The starting design is an antibody Fv directed at a bacterial acyltransferase, or one domain of it.

Target: MQYKAGIRKEKENIITAPIIINDFVWINFNAIILKGVTIGEGAIIAAGAVVTKDVPPFTLVGGNPARVIKQLPH

Starting design: VH: EVQLVESGGGLVQPGGSLRLSCAASGFTFSSYAMHWVRQAPGQGLEWVAYIYISSGSTSYADSVKGRFTISADTSKNTAYLQMNSLRAEDTAVYYCARALGGGRRPPEAVSLAYWGQGTLVTVSS VL: DIQMTQSPSSLSASVGDRVTITCRASQSIAIFVAWYQQKPGKAPKLLIYSASRLASGVPSRFSGSRSGTDFTLTISSLQPEDFATYYCQQFDFLTDVATFGQGTKVEIK

Predicted complex (target, then binder):
């Protein structure tokens, strides 16, 4: 926001959202996980992945933006 | 107390077959992954195969794929390695190992926390 | 195809020394690493899993770290019982295959 519109309510528009990482997740190096994302139990985050959406359980995701690569045997 | 006891090793001719057993006790057998790892005399460790006991999911090293089959019998708390078409390079001490967890705990399923004492397989004419 | 290149193949050290052993994985996107100790005539023992997590009952002088595809086992102050061979082990969640490094023999100087 770069415009001055009357009252300064816009500082309260900063959105914070937690990252939730469930049990038995493995996150490889240089992964980026955006705010508000939930990573399901047993998921694997590939190296360099940019995770912009929730990751289902027992799923390998990768790329930018991250996409499902395979379902993990479990 | 977790215990793993391998058996079934011995002397076998090239082209022969052998079945190894890994008798397990002291834990809930179906909750874990079981692996086989071998070590040729004076050499390093070579991973052979795993099984996720609950789901039956398996994987093999390329060196044994198509010749070896890992399996488990939950009624006997025993994992097996059926070895067919044996070659001289299969000569090794064979260890069974229990992972820290099963397939529902992926980092733990591939971390080999408990090992048997090994059984020797010699493939020689 | 994942390869683990472990170095050095052997080293000589004195009690109290800081020892560093390195494994380099070939390029892969989903690599897990663990470290094992093996003494002659014995089965291997798990030391470190998930690159840096200490296994139960393992002394705190052992630690693991990662920088990209380079993985390091460190013994901060070598003890007499630490003279053994050490192996890294990778697992690739893309291919479901494990591989061990070639091993590093740690000998008393």
């Amino acid at each position: 926001m770069q415009y001055k519109a009357g009252i300064r309510k816009e500082k309260e528009n900063i959105i914070t959202a937690p990252i939730i990482i469930n049990d038995f997740v493995w996150i490889n190096f240089n992964a980026i996980i955006l705010k508000g994302v939930t990573i399901g139990e047993g998921a694997i985050i590939a190296a360099g992945a940019v995770v912009t959406k929730d990751v289902p359980p027992f799923t390998l995701v990768g790329g930018n933006p991250a996409r499902v690569i395979k379902q993990l045997p479990h | 107390e977790v215990q793993l006891v391998e058996s079934g090793g011995g002397l076998v001719q090239p082209g022969g077959s052998l079945r190894l057993s890994c008798a397990a006790s002291g834990f809930t057998f179906s909750s874990y992954a079981m692996h086989w790892v071998r070590q040729a005399p004076g050499q390093g460790l070579e991973w052979v195969a795993y099984i996720y006991i609950s789901s039956g999911s398996t994987s093999y090293a390329d060196s044994v794929k198509g010749r070896f089959t890992i399996s488990a019998d939950t009624s006997k708390n025993t994992a097996y390695l059926q070895m067919n078409s044996l070659r001289a390079e299969d000569t090794a001490v064979y260890y069974c190992a229990r992972a820290l967890g099963g397939g529902r705990r992926p980092p733990e399923a591939v971390s080999l926390a408990y090992w048997g004492q090994g059984t020797l397989v010699t493939v020689s004419s | 195809d994942i390869q683990m290149t472990q170095s050095p193949s052997s080293l000589s050290a004195s009690v109290g020394d800081r020892v560093t052993i390195t494994c380099r994985a070939s390029q892969s996107i989903a690599i897990f690493v663990a470290w094992y100790q093996q003494k002659p005539g014995k089965a291997p023992k798990l030391l470190i899993y998930s690159a840096s997590r200490l296994a139960s009952g393992v002394p705190s002088r052992f630690s693991g770290s990662r920088s990209g595809t380079d993985f390091t086992l460190t013994i901060s102050s070598l003890q007499p019982e630490d003279f053994a061979t050490y192996y890294c082990q990778q697992f690739d969640f893309l291919t479901d295959v494990a591989t061990f490094g070639q091993g590093t023999k740690v000998e008393i100087k």

Binder residues are prefixed H: (heavy) or L: (light), target residues are unprefixed, and numbering is sequential along each chain. None of these binders has been made or assayed; all structures and binding effects are predictions.

The heavy chain covers Phe24, Gly42, Phe58 and the terminal Pro73 and His74. The light chain lies across Trp26, Phe29, Ile44, Ala46 and Leu60, hydrogen-bonds to Trp26, Asn28, Ala47 and Lys70, and forms a salt bridge from L:Asp96 to Lys70. This is the first working design, and changes carry forward only where stated.

## Candidate 1

Changing L:Phe32 to Trp (CDR-L1) and L:Leu94 to Ser (CDR-L3) has a strongly negative predicted effect. The complex cannot be modelled reliably. L:Phe32 only grazed Trp26, while L:Leu94 rested on Leu60 and made a backbone hydrogen bond to Lys70. Serine probably offers too little nonpolar surface there.

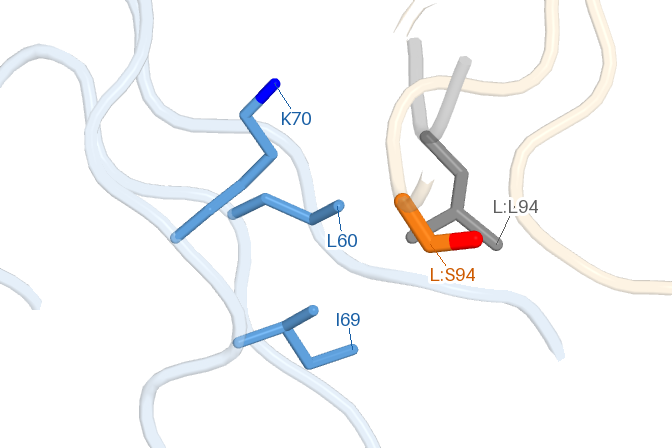
L:Leu94 to Ser near Leu60, Ile69 and Lys70, with the old side chain gray, the new one orange and target residues blue. These views use one predicted model apiece and draw its polar contacts as dashes; the text counts only contacts that most of the models share.

## Candidate 2

With H:Ser55 to Thr (CDR-H2), L:Leu94 to Phe and L:Asp96 to Ser (CDR-L3), the design ranks far worse. Its placement is uncertain. H:Ser55 hydrogen-bonded to the His74 backbone, which threonine could also do. Serine, however, cannot replace the charge pairing with Lys70, and phenylalanine may fit Leu60 poorly.

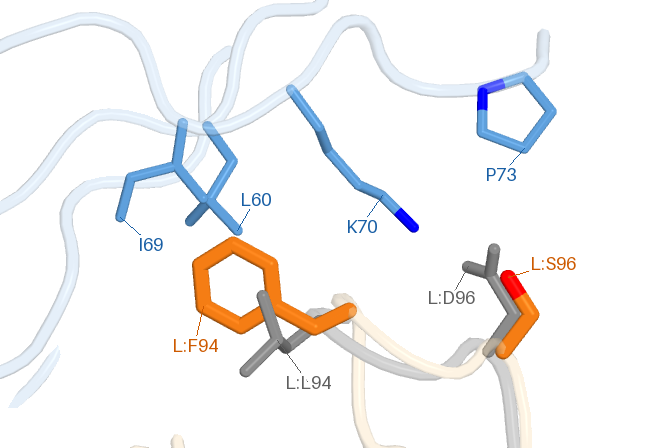
L:Leu94 to Phe and L:Asp96 to Ser, overlaid on the earlier pose, near Leu60, Lys70 and Pro73.

## Candidate 3

H:Gly103 to Ser (CDR-H3) and L:Ile29 to Phe (CDR-L1) are together expected to help. The serine settles against His74, which glycine only brushed. The phenylalanine keeps the Ala46 contact and the backbone hydrogen bond with Ala47, and also reaches Ile69, plausibly burying more hydrophobic surface. Although H:Ser55 loses its hydrogen bond and L:Phe93 leaves Trp26, this becomes the working design.

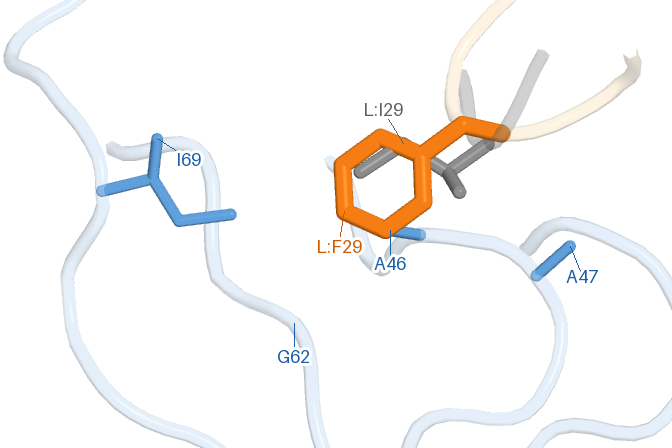
L:Ile29 to Phe beside Ala46, Ala47, Gly62 and Ile69.

## Candidate 4

Combining H:Tyr52 to Asn and H:Ser57 to Thr (CDR-H2) with L:Ser50 to Ile (CDR-L2) is inferior by the score. Tyrosine spanned Pro73 and His74, but the smaller asparagine reaches only Pro73, a possible cause. The threonine and isoleucine keep their predecessors' contacts with Pro73 and Trp26, respectively.

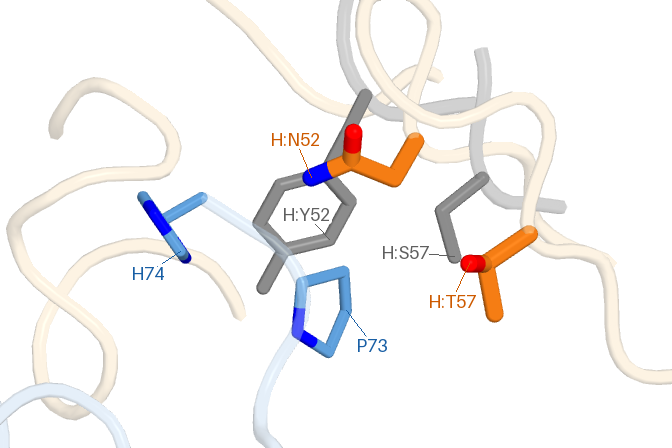
H:Tyr52 to Asn and H:Ser57 to Thr near Pro73 and His74.

## Candidate 5

H:Tyr50 to Lys (CDR-H2), H:Arg104 to Asn (CDR-H3) and L:Ser28 to Ile (CDR-L1) are expected to hurt greatly. In the working design, H:Arg104 forms a salt bridge with Glu41 and lies against Phe58 and His74. Short, neutral asparagine keeps only Phe58. The lysine loses a marginal contact with Pro73, while the isoleucine still meets Phe29.

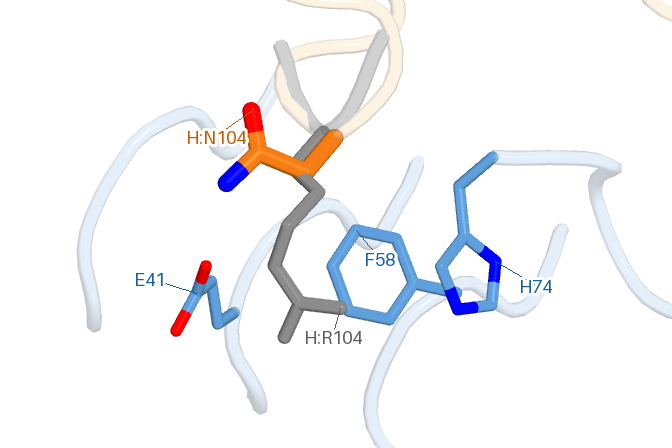
H:Arg104 to Asn beside Glu41, Phe58 and His74.

## Candidate 6

For H:Arg104 to Gln with L:Leu94 to Tyr, the predicted effect is strongly negative. Glutamine is longer than asparagine but also uncharged, and again only Phe58 is retained. The tyrosine touches Ile69 as well as Leu60, yet loses the backbone hydrogen bond to Lys70. Either polar loss could matter.

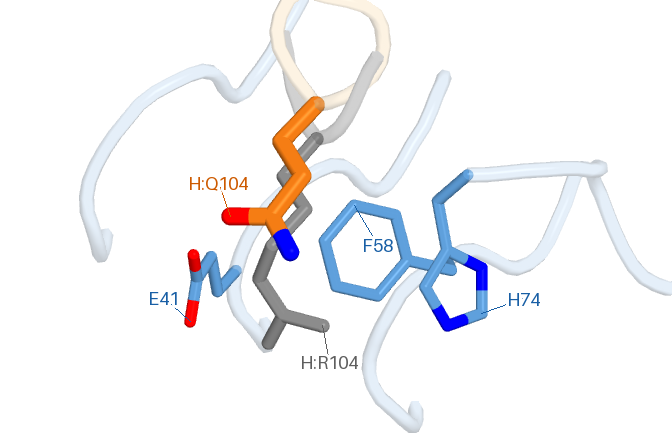
H:Arg104 to Gln beside Glu41, Phe58 and His74.

## Candidate 7

Changing H:Ser57 to Tyr, L:Phe93 to Trp (CDR-L3) and L:Leu94 to Tyr gives a far worse ranking. No dependable binding mode emerges. The original residues lay against Pro73, Ile44 and Leu60, respectively. All three replacements are bulkier and may crowd the interface, including the backbone hydrogen bonds from CDR-L3 to Lys70.

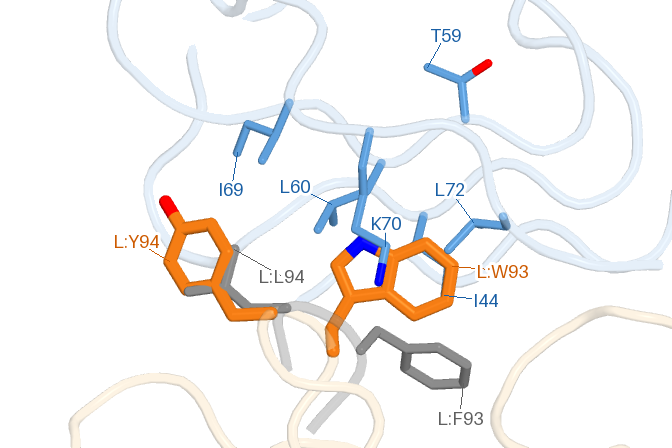
L:Phe93 to Trp and L:Leu94 to Tyr, overlaid on the earlier pose, near Ile44, Leu60 and Lys70.

## Candidate 8

H:Ser103 to Lys plus L:Ile31 to Thr (CDR-L1) is far inferior by the score. Lysine still meets His74, and threonine skims Trp26 and Asn28 as isoleucine did. However, H:Tyr52 and H:Arg104 both lose His74, suggesting that the long side chain displaces its neighbors.

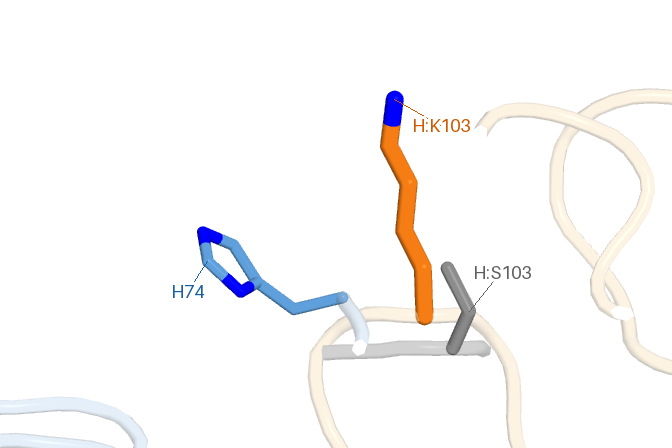
H:Ser103 to Lys next to His74.

## Candidate 9

The pairing of H:Tyr52 to Trp with H:Arg104 to Pro ranks worse. Tryptophan preserves both the Pro73 and His74 contacts. Proline lies against Phe24 and Phe58 but gives up His74 and the Glu41 salt bridge, for which nonpolar contact may only partly compensate.

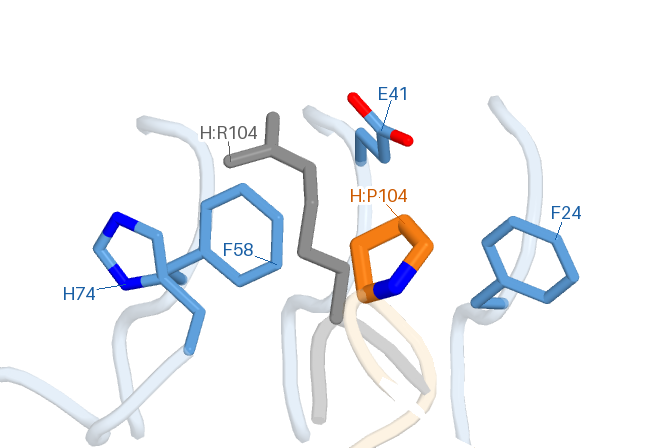
H:Arg104 to Pro among Phe24, Glu41, Phe58 and His74.

## Candidate 10

H:Tyr52 to Asn, now with L:Phe93 to Ile, is expected to hurt considerably. Isoleucine retains the Ile44 contact and the backbone hydrogen bond to Lys70. Asparagine scarcely reaches Pro73 and misses His74, while H:Ser57 and H:Ser103 also lose these residues. The heavy chain's hold on the target's tail appears to loosen.

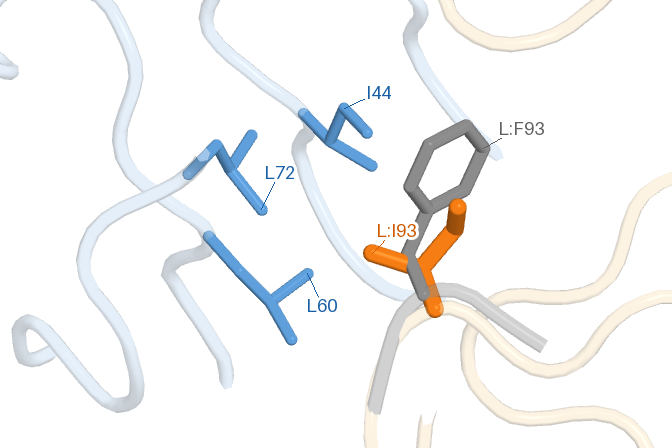
L:Phe93 to Ile near Ile44, Leu60 and Leu72.

## Candidate 11

Changing H:Ser103 to Gly and L:Ser28 to Gly has an essentially neutral predicted effect. Contacts with His74 and Phe29, respectively, become marginal, and L:Phe93 regains Trp26. Neither serine seems essential, which hints that L:Phe29 supplied the gain in candidate 3. The working design stays unchanged.

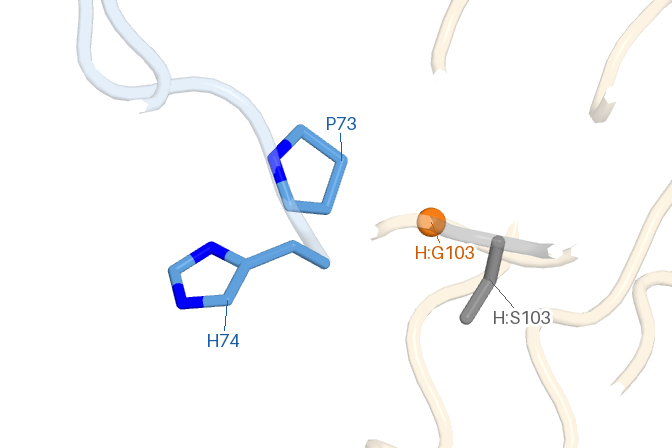
H:Ser103 to Gly near Pro73 and His74.

## Candidate 12

With H:Ser103 to Lys and H:Arg104 to Met, the design ranks far worse. Neither new residue holds a stable contact, so their links to Glu41, Phe58 and His74 disappear. A positive charge at the adjacent position apparently cannot stand in for the arginine.

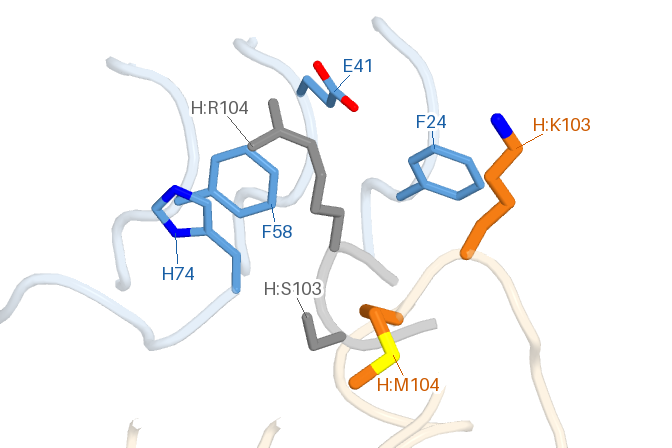
H:Arg104 to Met and H:Ser103 to Lys near Phe24, Glu41, Phe58 and His74.

## Candidate 13

The predicted effect of H:Tyr50 to Trp, H:Tyr52 to Ser and H:Arg104 to Gly is strongly negative. Tryptophan makes fuller contact with Pro73, but serine loses His74. Glycine forfeits the salt bridge and only grazes Phe58 and His74. One added contact probably cannot offset removing two large side chains.

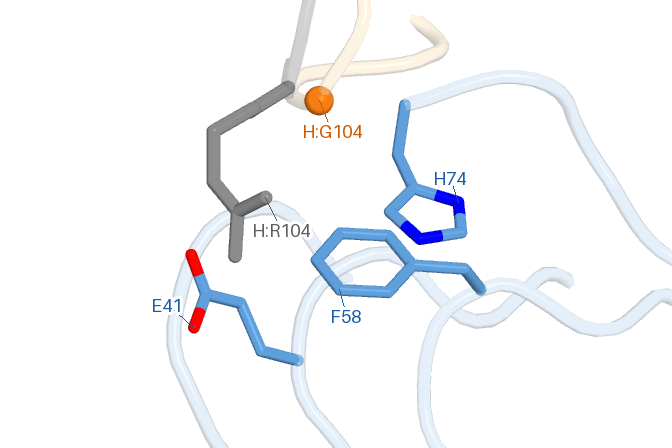
H:Arg104 to Gly beside Glu41, Phe58 and His74.

## Candidate 14

H:Pro107 to Phe (CDR-H3) with L:Ser50 to Phe is inferior by the score. H:Phe107 loses proline's light contacts with Phe24 and Trp26, while L:Phe50 stays against Trp26. The backbone hydrogen bonds from L:Phe29 to Ala47 and L:Leu94 to Lys70 vanish, perhaps because the added bulk shifts the light chain.

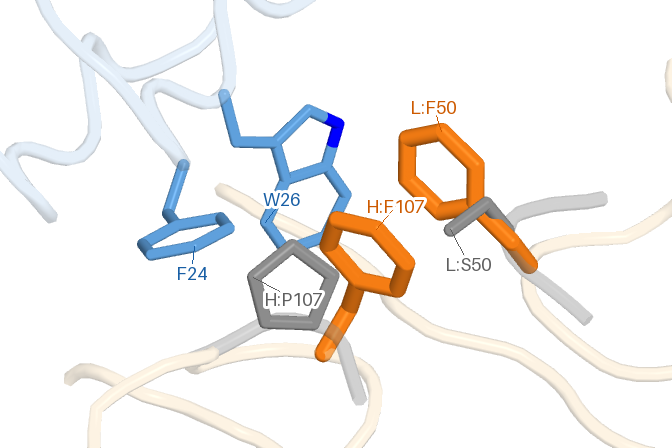
H:Pro107 to Phe and L:Ser50 to Phe near Phe24 and Trp26.

## Candidate 15

Together, H:Ala99 to Gly (CDR-H3), L:Phe29 to Ile and L:Ile31 to Asn are expected to hurt greatly. Asparagine moves closer to Trp26, but L:Ile29 loses Ala46, Ala47 and Ile69. Neither residue at H:99 engages the target. Since L:Ile29 held Ala46 and Ala47 in the starting design, the accompanying changes probably contribute.

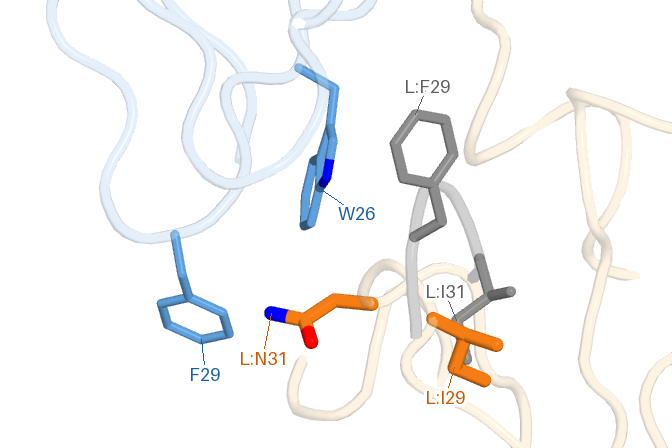
L:Phe29 to Ile and L:Ile31 to Asn near Trp26 and Phe29, with the old binder overlaid on the new pose.

## Candidate 16

Introducing H:Tyr52 to Glu and L:Leu94 to Lys makes the design rank far worse. The model finds no reliable arrangement. Charges replace a ring against Pro73 and His74 and a leucine against Leu60. The new lysine would also lie near Lys70, where repulsion is plausible.

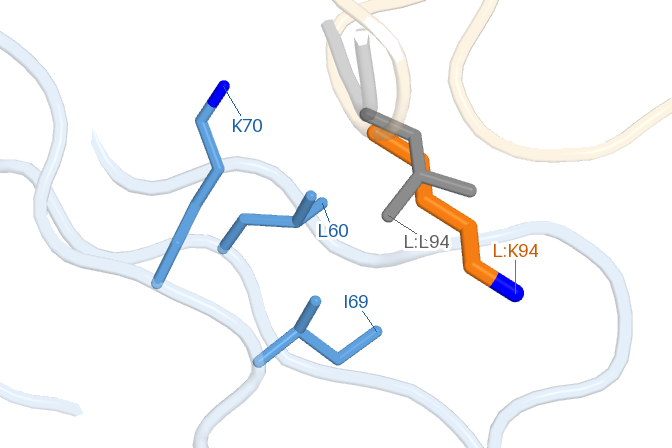
L:Leu94 to Lys near Leu60, Ile69 and Lys70.

## Candidate 17

H:Arg105 to Asn (CDR-H3), L:Phe32 to Asp and L:Ser50 to Ile have a positive predicted effect. As before, the first position meets Phe24 and the other two meet Trp26. H:Arg104 trades His74 for Phe24, and L:Phe93 regains Trp26. Better enclosure of these aromatic rings may help, but the contacts single out no one change, and L:Ile50 also appeared in the inferior candidate 4. All three enter the working design.

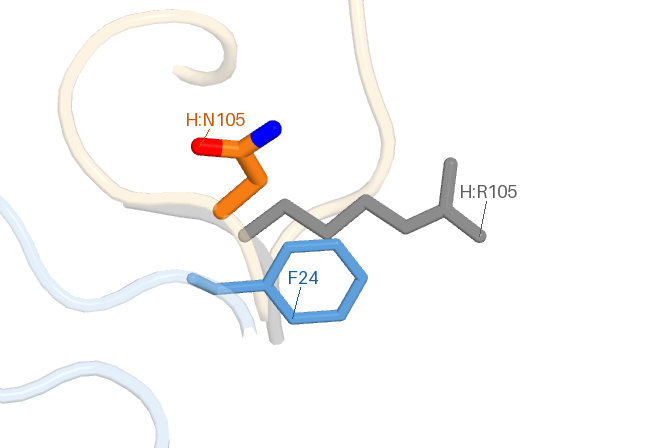
H:Arg105 to Asn beside Phe24.

## Candidate 18

H:Tyr52 to Phe with L:Asp32 to Met is superior by the score. Phenylalanine still spans Pro73 and His74, so the hydroxyl seems dispensable. Methionine keeps the Trp26 contact and, being flexible and nonpolar, probably suits the indole better than a carboxylate. L:Leu94 also gains Ile69, while L:Ser28 leaves Phe29. Both changes are kept.

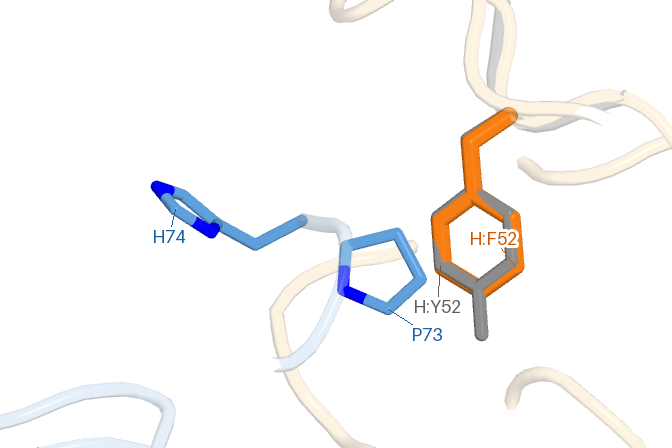
H:Tyr52 to Phe against Pro73 and His74.

## Final design

Candidate 18 is the best overall, ranking far better than the start with a confidently predicted interface. It carries H:Phe52, H:Ser103, H:Asn105, L:Phe29, L:Met32 and L:Ile50.

Final design: VH: EVQLVESGGGLVQPGGSLRLSCAASGFTFSSYAMHWVRQAPGQGLEWVAYIFISSGSTSYADSVKGRFTISADTSKNTAYLQMNSLRAEDTAVYYCARALGGSRNPPEAVSLAYWGQGTLVTVSS VL: DIQMTQSPSSLSASVGDRVTITCRASQSFAIMVAWYQQKPGKAPKLLIYIASRLASGVPSRFSGSRSGTDFTLTISSLQPEDFATYYCQQFDFLTDVATFGQGTKVEIK

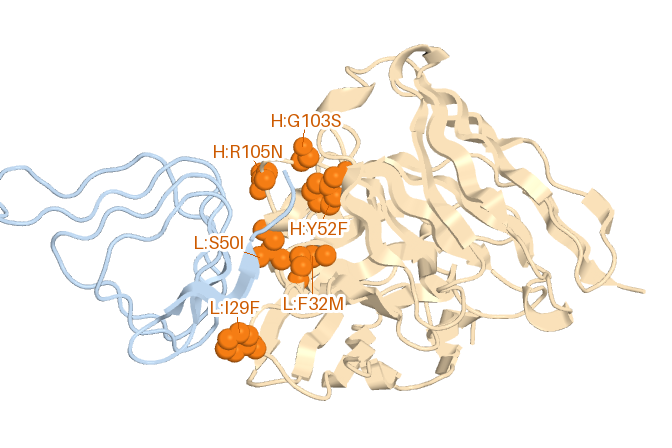
The final complex, with the target pale blue, the binder pale orange and side chains differing from the start as orange spheres.

Because changes always came in groups, preferences at single positions are inferences. On the heavy chain, the predictions favor arginine at H:104, pairing with Glu41 and lying against Phe24 and Phe58, and an aromatic ring at H:52 across Pro73 and His74. A small residue suits H:103, and prolines at H:106 and H:107 cover Gly42, Ile44 and Trp26.

On the light chain, they favor phenylalanine at L:29 against Ala46 and Ile69, and nonpolar side chains around Trp26, here L:Met32, L:Ile50 and L:Phe93. Leucine at L:94 fits against Leu60 and Ile69. The backbone hydrogen bonds to Ala47 and Lys70 and the L:Asp96 salt bridge persist in the best design.

The predictions disfavor replacing H:Arg104 or L:Leu94, putting lysine at H:103, placing small or charged residues at H:52, and crowding CDR-L3 with larger rings.